Varying an antibody Fv against a polyketide cyclase family protein

The target is a protein of the polyketide cyclase / dehydrase and lipid transport family, from Actinomycetota.

Target sequence: MEKIRAEIVDTGIELFYKTQLDIKAPAKVIFDLIADPKNHQKIDGSGMLKGELKAPDRLYLGASFGMKMKYVIPYIIKNHVVEFEENKSLAWRHLMHNVWRYELVELDPRTTRVIQTWDGRKARSKWWVSDSYQWVPRAMAKTLVRLKEMAEKQVS

Starting Fv, with its heavy chain (HC) and light chain (LC) each numbered sequentially: VH: EVQLVQSGAEVKKPGASVKVSCKASGYDDHAGPTHWVRQAPGQGLEWIGGINVPYNKRVYRRKFQGRVTMTADTSTSTVYMELSSLRSEDTAVYYCARAGEVPGFLVWGQGTLVTVSS VL: DVQVTQSPSSLSASVGDRVTITCRSSQSLLDDNGNNTLSWYLHKPGKAPQLLIYEASNRASGVPDRFSGSGSGTDFTLTISSLQPEDFATYYCMQSLQLPLTFGQGTKVEIK

Predicted starting complex, target first:
């Protein structure tokens, strides 16, 4: 039995992590899953995301959406969508200016390369995120695997 | 607009611990970093440390490591600072502070006087 | 640790005077983004500190325009163009380039 794994791509750049995975689904199917904040908890590879708060039914450029989180104690994070190109890319930033981004590259009509990045290079007070290399890349890779599972189930 | 409300003044004996709370009131739906700063009588401002809940990151000034613990309760929007093994020189007003949309400590609590005396 | 040193430690002034306070850092406070990581605070006994200036030269919201900040790198200045009765206080600079965050020793501005 083969275990599906996303690729953790070495960027050579501190505080900038990249993962990717080829998903057997059209870009539209994958994009619609990510653009619905209710799916974020379902695909979350960190185990910290516990739900959405004050989120629209579907994300759009400039949308705000909250995430209920738990790590040791419960807390709330507020995100702002800073990039939104239908079926191609979606990114958001929270108040510390770390950026989570998805990029979709359709390889053929039934297969999409999904690239996820976390960008902390413009973070306010980088000491708050200096240990992110310890968990962020693995959480991103797990998220892509879960996204693949959900997307391929929808088209099967 | 966020306001930070701290717990009331405390009188402690040397060797005891104190736990000061800092609760956001008004509109606050961000889990930003919280810092603690104190001022002993006749002294300047001294940074103690801070907590950033989303990354479970706590940073303490070296002189306080081993004696200070910072925790948070997001459900009540409350951050705590506990200082143990109190000494008379720990007598000070303790402030919590947060950066807002700009760098620097934009929002401050009203301060909590902690008095350590035998 | 990055040290910041203010000058003078105290001064006496009258309402209407121009007041200048300096802050010198043991190393450059420019961050990777080219911003000066230096802020100024006003502090009165019995009250919380108040942010006046961030990133060396930007006034915080609600701060009167008589307060201005200047300088870059290691040398910074807070200027009060025309001192008002409510400006008698102790002023602090703080560096936020690296941990531990450090304040200057303070400058007490007193009534002459």
């Amino acid at each position: 039995m083969e275990k599906i794994r996303a690729e953790i791509v070495d960027t050579g750049i501190e505080l900038f992590y990249k993962t990717q995975l080829d998903i057997k689904a059209p870009a539209k199917v994958i994009f619609d899953l990510i653009a619905d904040p209710k799916n974020h908890q379902k695909i979350d590879g960190s185990g910290m995301l516990k739900g959405e708060l004050k989120a629209p039914d579907r994300l759009y450029l400039g949308a705000s959406f909250g995430m209920k989180m738990k790590y040791v104690i419960p807390y709330i994070i507020k995100n702002h969508v800073v990039e939104f190109e239908e079926n191609k890319s979606l990114a958001w930033r929270h108040l510390m200016h770390n950026v989570w981004r998805y990029e979709l590259v359709e390889l053929d009509p039934r297969t999409t390369r999904v690239i996820q990045t976390w960008d902390g290079r413009k973070a306010r007070s980088k000491w708050w995120v200096s240990d992110s290399y310890q968990w962020v890349p693995r959480a991103m890779a797990k998220t892509l695997v879960r996204l693949k599972e959900m997307a391929e189930k929808q088209v099967s | 607009e966020v306001q930070l409300v701290q717990s009331g003044a405390e009188v402690k004996k040397p060797g005891a611990s104190v736990k000061v709370s800092c609760k956001a009131s008004g509109y606050d739906d961000h889990a930003g970093p919280t810092h603690w700063v104190r001022q002993a009588p006749g002294q300047g401002l001294e940074w103690i440390g801070g907590i950033n809940v989303p990354y479970n990151k706590r940073v303490y000034r070296r002189k306080f490591q081993g004696r200070v613990t910072m925790t948070a309760d997001t459900s009540t929007s409350t951050v705590y600072m506990e200082l143990s093994s109190l000494r008379s020189e720990d007598t000070a007003v303790y402030y919590c502070a947060r950066a807002g949309e700009v760098p620097g400590f934009l929002v401050w609590g009203q301060g909590t006087l902690v008095t350590v005396s035998s | 640790d990055v040290q910041v040193t203010q000058s003078p430690s105290s001064l006496s002034a009258s309402v209407g005077d121009r007041v200048t306070i300096t802050c010198r850092s043991s190393q450059s406070l420019l961050d990777d983004n080219g911003n000066n990581t230096l802020s100024w605070y006003l502090h009165k006994p019995g009250k919380a500190p108040q942010l006046l200036i961030y990133e060396a030269s930007n006034r915080a919201s609600g701060v009167p325009d008589r307060f201005s900040g200047s300088g870059s790198g290691t040398d910074f200045t807070l200027t009060i163009s025309s001192l008002q009765p409510e400006d008698f206080a102790t002023y602090y600079c703080m560096q936020s380039l690296q941990l531990p965050l450090t304040f200057g020793q303070g400058t007490k501005v007193e009534i002459k």

All structures and binding outcomes here come from computation, and none has been measured.

The first mutant is HC V59T, in CDR-H2, where the valine rests against Trp128 of the target. It is predicted to bind worse, so the starting Fv remains the working design. The mutant cannot be placed reliably on the target, but threonine swaps a methyl for a hydroxyl, which probably suits the neighboring indole ring less well.

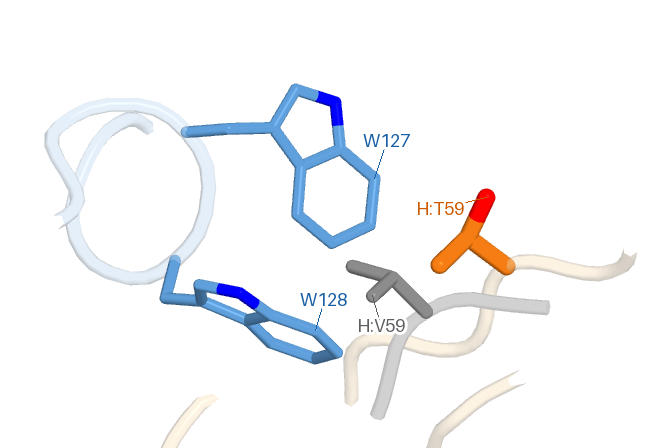
HC V59T beside target Trp127 and Trp128, with the old side chain in gray, the new one in orange and target residues in blue. Here and below, any dashes link polar atoms that lie close in one sampled model; only those that persist from model to model count as bonds in the text.

HC P54A replaces a CDR-H2 proline that lies against target Tyr75. The modelled interface improves, and the change enters the working design. Alanine keeps the packing and adds a backbone hydrogen bond to Tyr75, although the salt bridge from HC Asp29 to target Lys78 is lost. Removing proline frees a backbone NH and relaxes the loop's geometry, either of which may help.

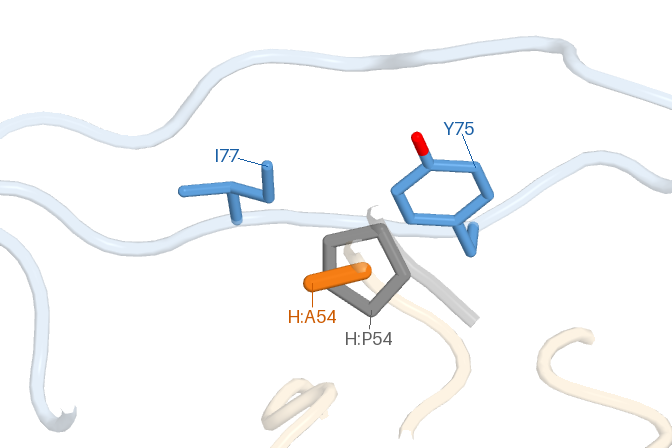
HC P54A with target Tyr75 and Ile77.

In the same loop, HC N52D alters an asparagine that contacts target Trp128. This is computed to be strongly unfavorable and is set aside. No dependable binding pose emerges. The two side chains are nearly the same size, so the likely trouble is burying a negative charge beside the tryptophan, or losing the amide's ability to donate hydrogen bonds.

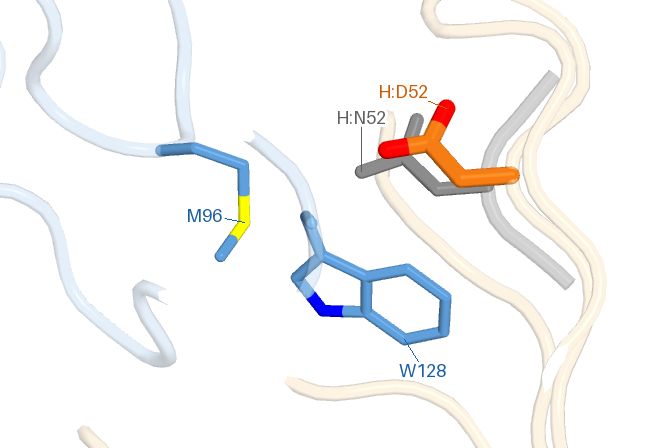
HC N52D, overlaid on the earlier design's pose, with target Met96 and Trp128.

HC D29V changes a CDR-H1 aspartate that now only grazes target Ile76. The mutant is predicted to bind far worse and is dropped. Its position on the target is uncertain, and so slight an original contact does not explain the loss. The aspartate may support the loop's shape or complement nearby target lysines.

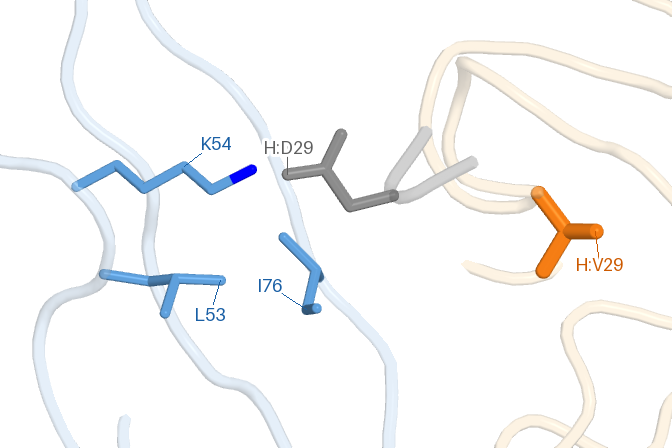
HC D29V, overlaid on the earlier design's pose, with target Leu53, Lys54 and Ile76.

The next mutant is HC A54L + K57Y + E101L. In CDR-H2, HC Ala54 holds target Tyr75, while HC Lys57 lies along target Trp128, hydrogen-bonds to Ser130 and forms a salt bridge with Asp131. In CDR-H3, HC Glu101 touches target Leu95 and has a backbone hydrogen bond to Arg124. The modelled interface deteriorates sharply, and none of the changes is kept. There is no trustworthy pose to inspect. Losing the lysine's polar contacts is a plausible cost, but the three effects cannot be separated.

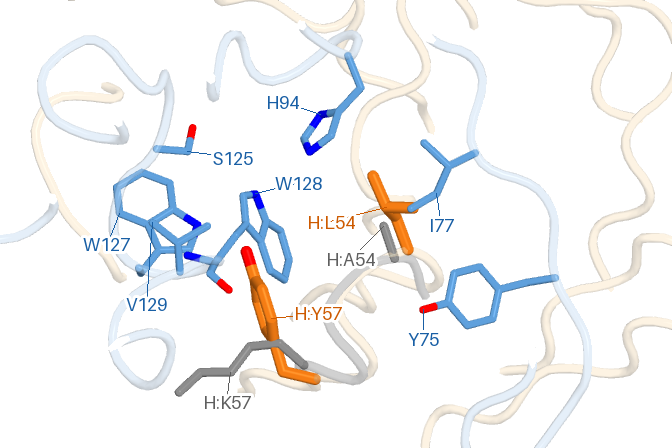
HC A54L + K57Y, overlaid on the earlier design's pose, with target residues including Tyr75, Trp127 and Trp128.

HC D29E + HC N56F + LC D32G spans three loops. HC Asp29 brushes target Ile76, HC Asn56 in CDR-H2 sits against target Tyr71, and LC Asp32 in CDR-L1 just reaches target Lys126. The combination is predicted to bind worse, so the working design stands. HC Glu29 forms a salt bridge with target Lys54 and packs against Ile76, HC Phe56 meets target Met48, Tyr71 and Trp135, and LC Gly32 makes no lasting contact. Added contacts evidently do not guarantee a gain. The glycine may loosen its loop, though it is not tested alone.

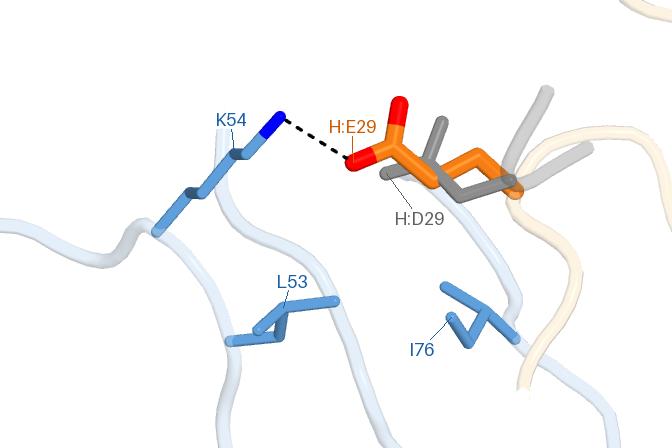
HC D29E with target Leu53, Lys54 and Ile76.

HC A54I enlarges the alanine that packs against target Tyr75 and shares a backbone hydrogen bond with it. Predicted binding is about the same, and alanine stays. Isoleucine retains the packing without the hydrogen bond. Its extra bulk may compensate, or the earlier gain may owe more to removing proline than to that bond.

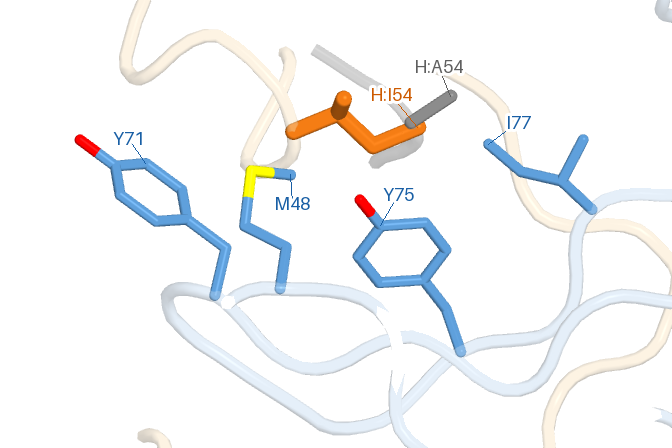
HC A54I with target Met48, Tyr71, Tyr75 and Ile77.

Next comes HC Y55A + HC E101D + LC S96V. HC Tyr55, in CDR-H2, hydrogen-bonds to target His94 and Asn98 and leans on Trp128 and Val129. HC Glu101 contacts target Leu95 and Arg124, and LC Ser96, in CDR-L3, skims target Trp127. Together the changes are computed to be highly unfavorable, and they are discarded. The mutant has no well-defined pose. Removing a ring that supplies both packing and hydrogen bonds is a likely cause, although the other changes may contribute.

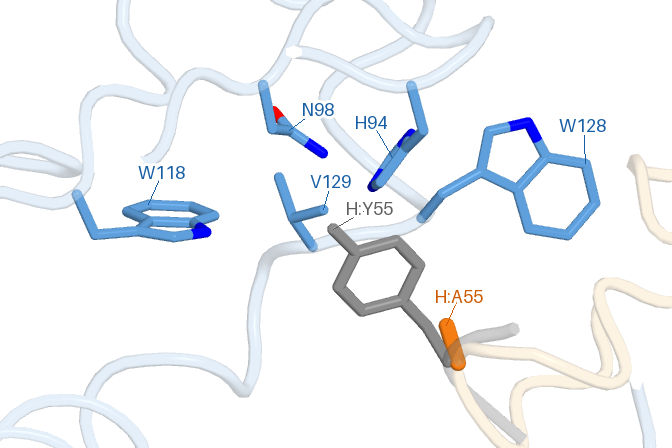
HC Y55A, overlaid on the earlier design's pose, with target His94, Asn98, Trp118, Trp128 and Val129.

LC S96D acts alone on that serine at the fringe of target Trp127. This mutant is predicted to bind far better and becomes the working design. The aspartate itself still hardly touches Trp127, and the new packing appears in CDR-H1: HC Tyr27 on target Lys78, HC Asp29 on target Ile77, and HC Ala31 on target His94. Local contacts do not explain the gain, which may come from a shift in how the whole Fv sits.

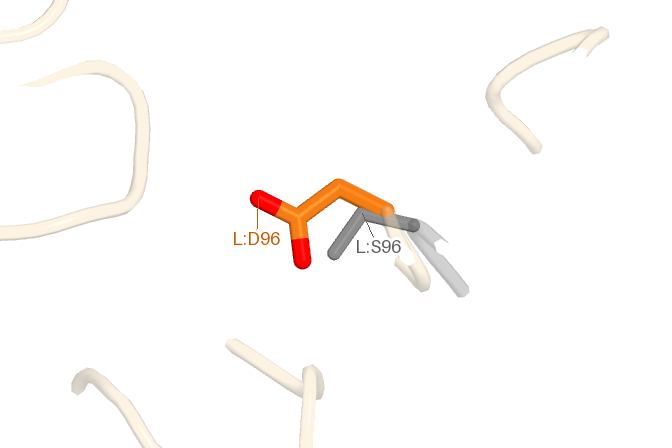
LC S96D, with no target residue near enough to be drawn.

HC G32A adds a methyl group to a CDR-H1 glycine in faint contact with target Leu95. The change is computed to be roughly neutral and is not adopted. Alanine packs against Leu95, but neighboring HC Ala31 loses its contact with target Ile77, so the effects may cancel.

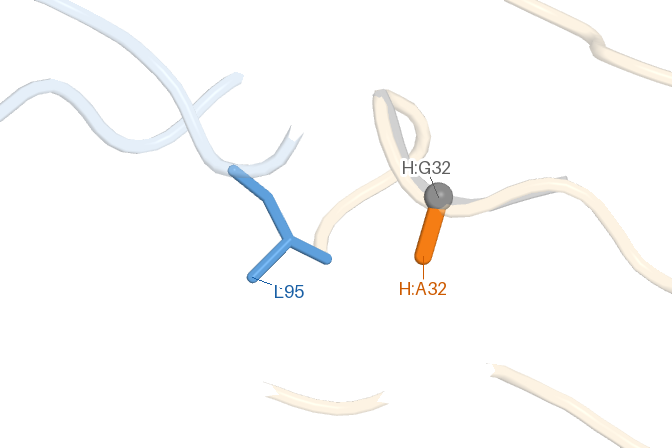
HC G32A beside target Leu95.

HC G32A + I51H + A99E combines that change with others in CDR-H2 and CDR-H3. The original contacts are all marginal: HC Gly32 and HC Ala99 with target Leu95, and HC Ile51 with target Trp128. The modelled interface improves, and all three changes are carried forward. HC Glu99 forms a salt bridge with target Arg124, HC Ala32 packs against target Leu95, and HC His51 remains peripheral. HC Val102 gains a backbone hydrogen bond to target Arg124 and HC Tyr55 packs against target His94, while some contacts with target Ile77, Val72 and Trp127 lapse. Since HC G32A alone makes little difference, pairing the arginine with an acid is an attractive explanation, but no mutant separates it from HC I51H.

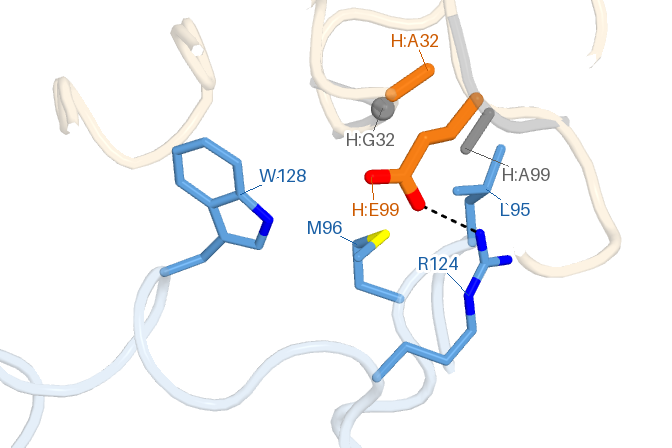
HC G32A + A99E with target Leu95, Met96, Arg124 and Trp128.

HC G100N changes a CDR-H3 glycine that has a backbone hydrogen bond to target Arg124. The prediction hardly moves, and glycine is retained. Asparagine makes the same bond, as might be expected of an interaction that needs no particular side chain.

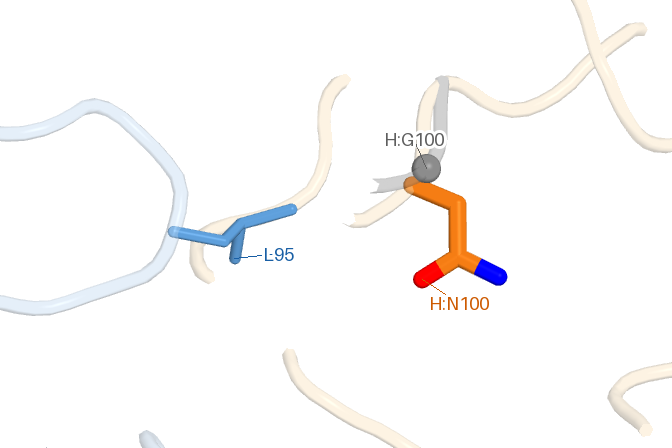
HC G100N near target Leu95.

At the base of CDR-H2, HC G50W replaces a glycine that scarcely reaches target Trp128. The modelled interface deteriorates badly, and the change is rejected. The new ring packs against target Ser125 and Trp128. Despite some gains elsewhere, HC Pro33 loses its packing on target Trp128, HC Ala32 on target Leu95, and HC Tyr55 on target His94. Glycine probably leaves room for the target's tryptophan, which a bulky side chain displaces.

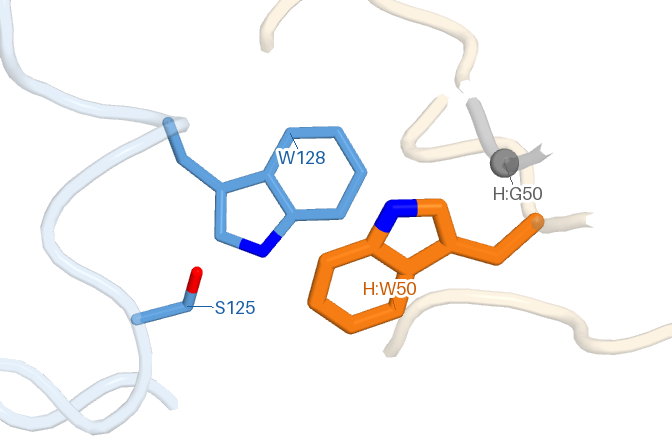
HC G50W with target Ser125 and Trp128.

LC L99I exchanges a CDR-L3 leucine, which rests on target Trp127, for its isomer. The mutant is predicted to bind about as well, and leucine stays. Isoleucine covers the same ring, suggesting that this hydrophobic contact tolerates either branching pattern.

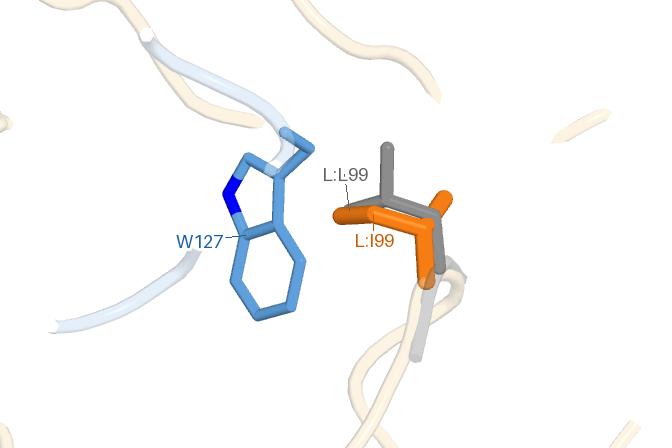
LC L99I beside target Trp127.

In HC V53L + HC Y55N + LC N33S, the CDR-H2 valine originally packs against target Ile73 and the CDR-L1 asparagine against target Lys122. The tyrosine hydrogen-bonds to target His94 and Asn98 and lies against His94 and Val129. The set is computed to be very unfavorable and is not kept. HC Leu53 and LC Ser33 make only glancing contacts, HC Asn55 bonds instead to the backbone of target Trp128, and packing on target Ile76 and Tyr71 is lost as other contacts form. Both mutants lacking HC Tyr55 fare very poorly, which suggests that it matters, though each carries other changes.

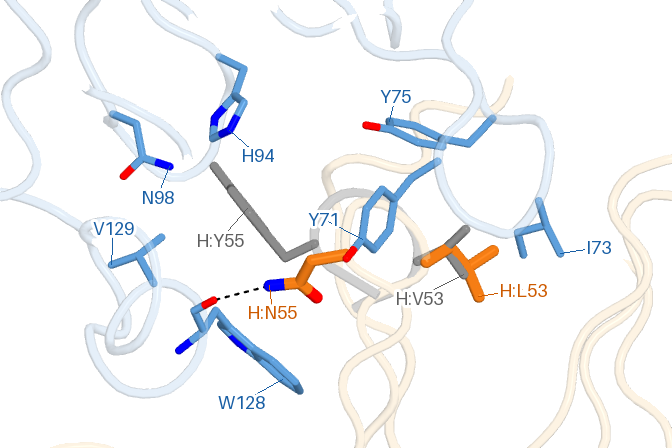
HC V53L + Y55N with target residues including Ile73, His94, Asn98 and Trp128.

HC Y27Q removes a CDR-H1 ring that lies across target Ile76 and Lys78. Predicted binding is essentially unchanged, and the working design keeps tyrosine. Glutamine only brushes target Lys54, while LC Asn33 gains a hydrogen bond to target Lys122. The ring's packing may be dispensable, or offset by that distant bond.

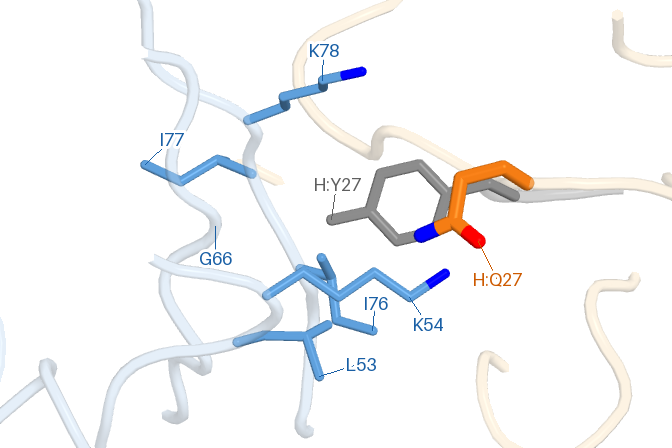
HC Y27Q with target residues including Lys54, Ile76 and Lys78.

HC D28T alters the adjacent CDR-H1 aspartate, which lightly touches target Ile76. The change is computed to be favorable and is kept. Threonine touches Ile76 just as lightly, but HC Ala31 regains target Ile77, HC Tyr55 shifts its packing from target His94 to Met96, and HC Ala32 loses its packing on target Leu95. With no new direct contact to explain it, the benefit may lie in the loop's shape or reduced negative charge.

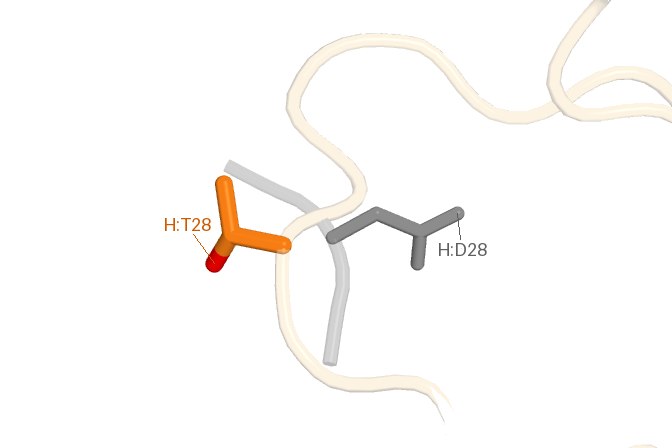
HC D28T, with no target residue close enough to show.

The best design overall carries HC D28T + G32A + I51H + P54A + A99E together with LC S96D. It is predicted to bind far better than the starting Fv, and its interface is modelled with confidence.

Its sequence: VH: EVQLVQSGAEVKKPGASVKVSCKASGYTDHAAPTHWVRQAPGQGLEWIGGHNVAYNKRVYRRKFQGRVTMTADTSTSTVYMELSSLRSEDTAVYYCAREGEVPGFLVWGQGTLVTVSS VL: DVQVTQSPSSLSASVGDRVTITCRSSQSLLDDNGNNTLSWYLHKPGKAPQLLIYEASNRASGVPDRFSGSGSGTDFTLTISSLQPEDFATYYCMQDLQLPLTFGQGTKVEIK

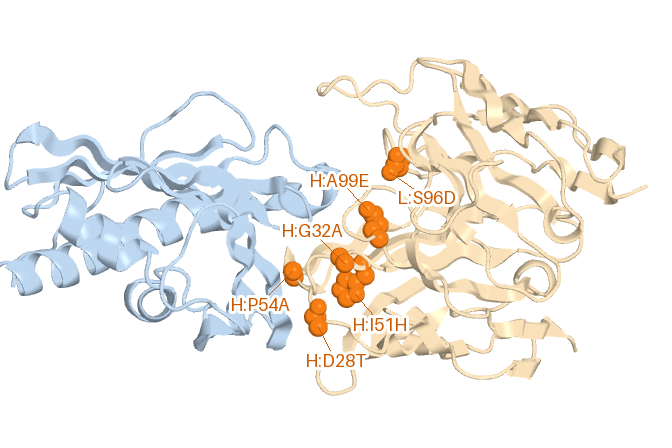
The whole final complex, with the target in pale blue, the binder in pale orange and side chains that differ from the start as orange spheres.

The predictions favor a binder that closely surrounds target Trp127 and Trp128. Aliphatic side chains at LC 99 and 101 cover the first, while HC Pro33, His35, Asn52, Tyr55, Lys57 and Val59 enclose the second. Here they prefer a neutral amide at HC 52, a nonpolar side chain at HC 59 and free space at HC 50. HC Tyr55, bonded to target His94 and Asn98, and HC Lys57, paired with target Asp131, look worth preserving, although that evidence comes from combined changes.

Along target residues 73 to 78, the modelled interface relies on packing and backbone hydrogen bonds, with alanine or isoleucine at HC 54 and aspartate at HC 29. Acids meet the target's basic residues: HC Glu99 pairs with target Arg124, HC Glu101 with target Arg93, and LC Asp32 with target Lys126. The CDR-H3 backbone also holds target Arg124. LC Asp96 and HC Thr28 are favored despite making little direct contact.

The predictions argue against tryptophan at HC 50, aspartate at HC 52, proline at HC 54, threonine at HC 59 and valine at HC 29. They also caution against adding bulk merely to gain contacts, especially where it disturbs the fit around the target's tryptophans.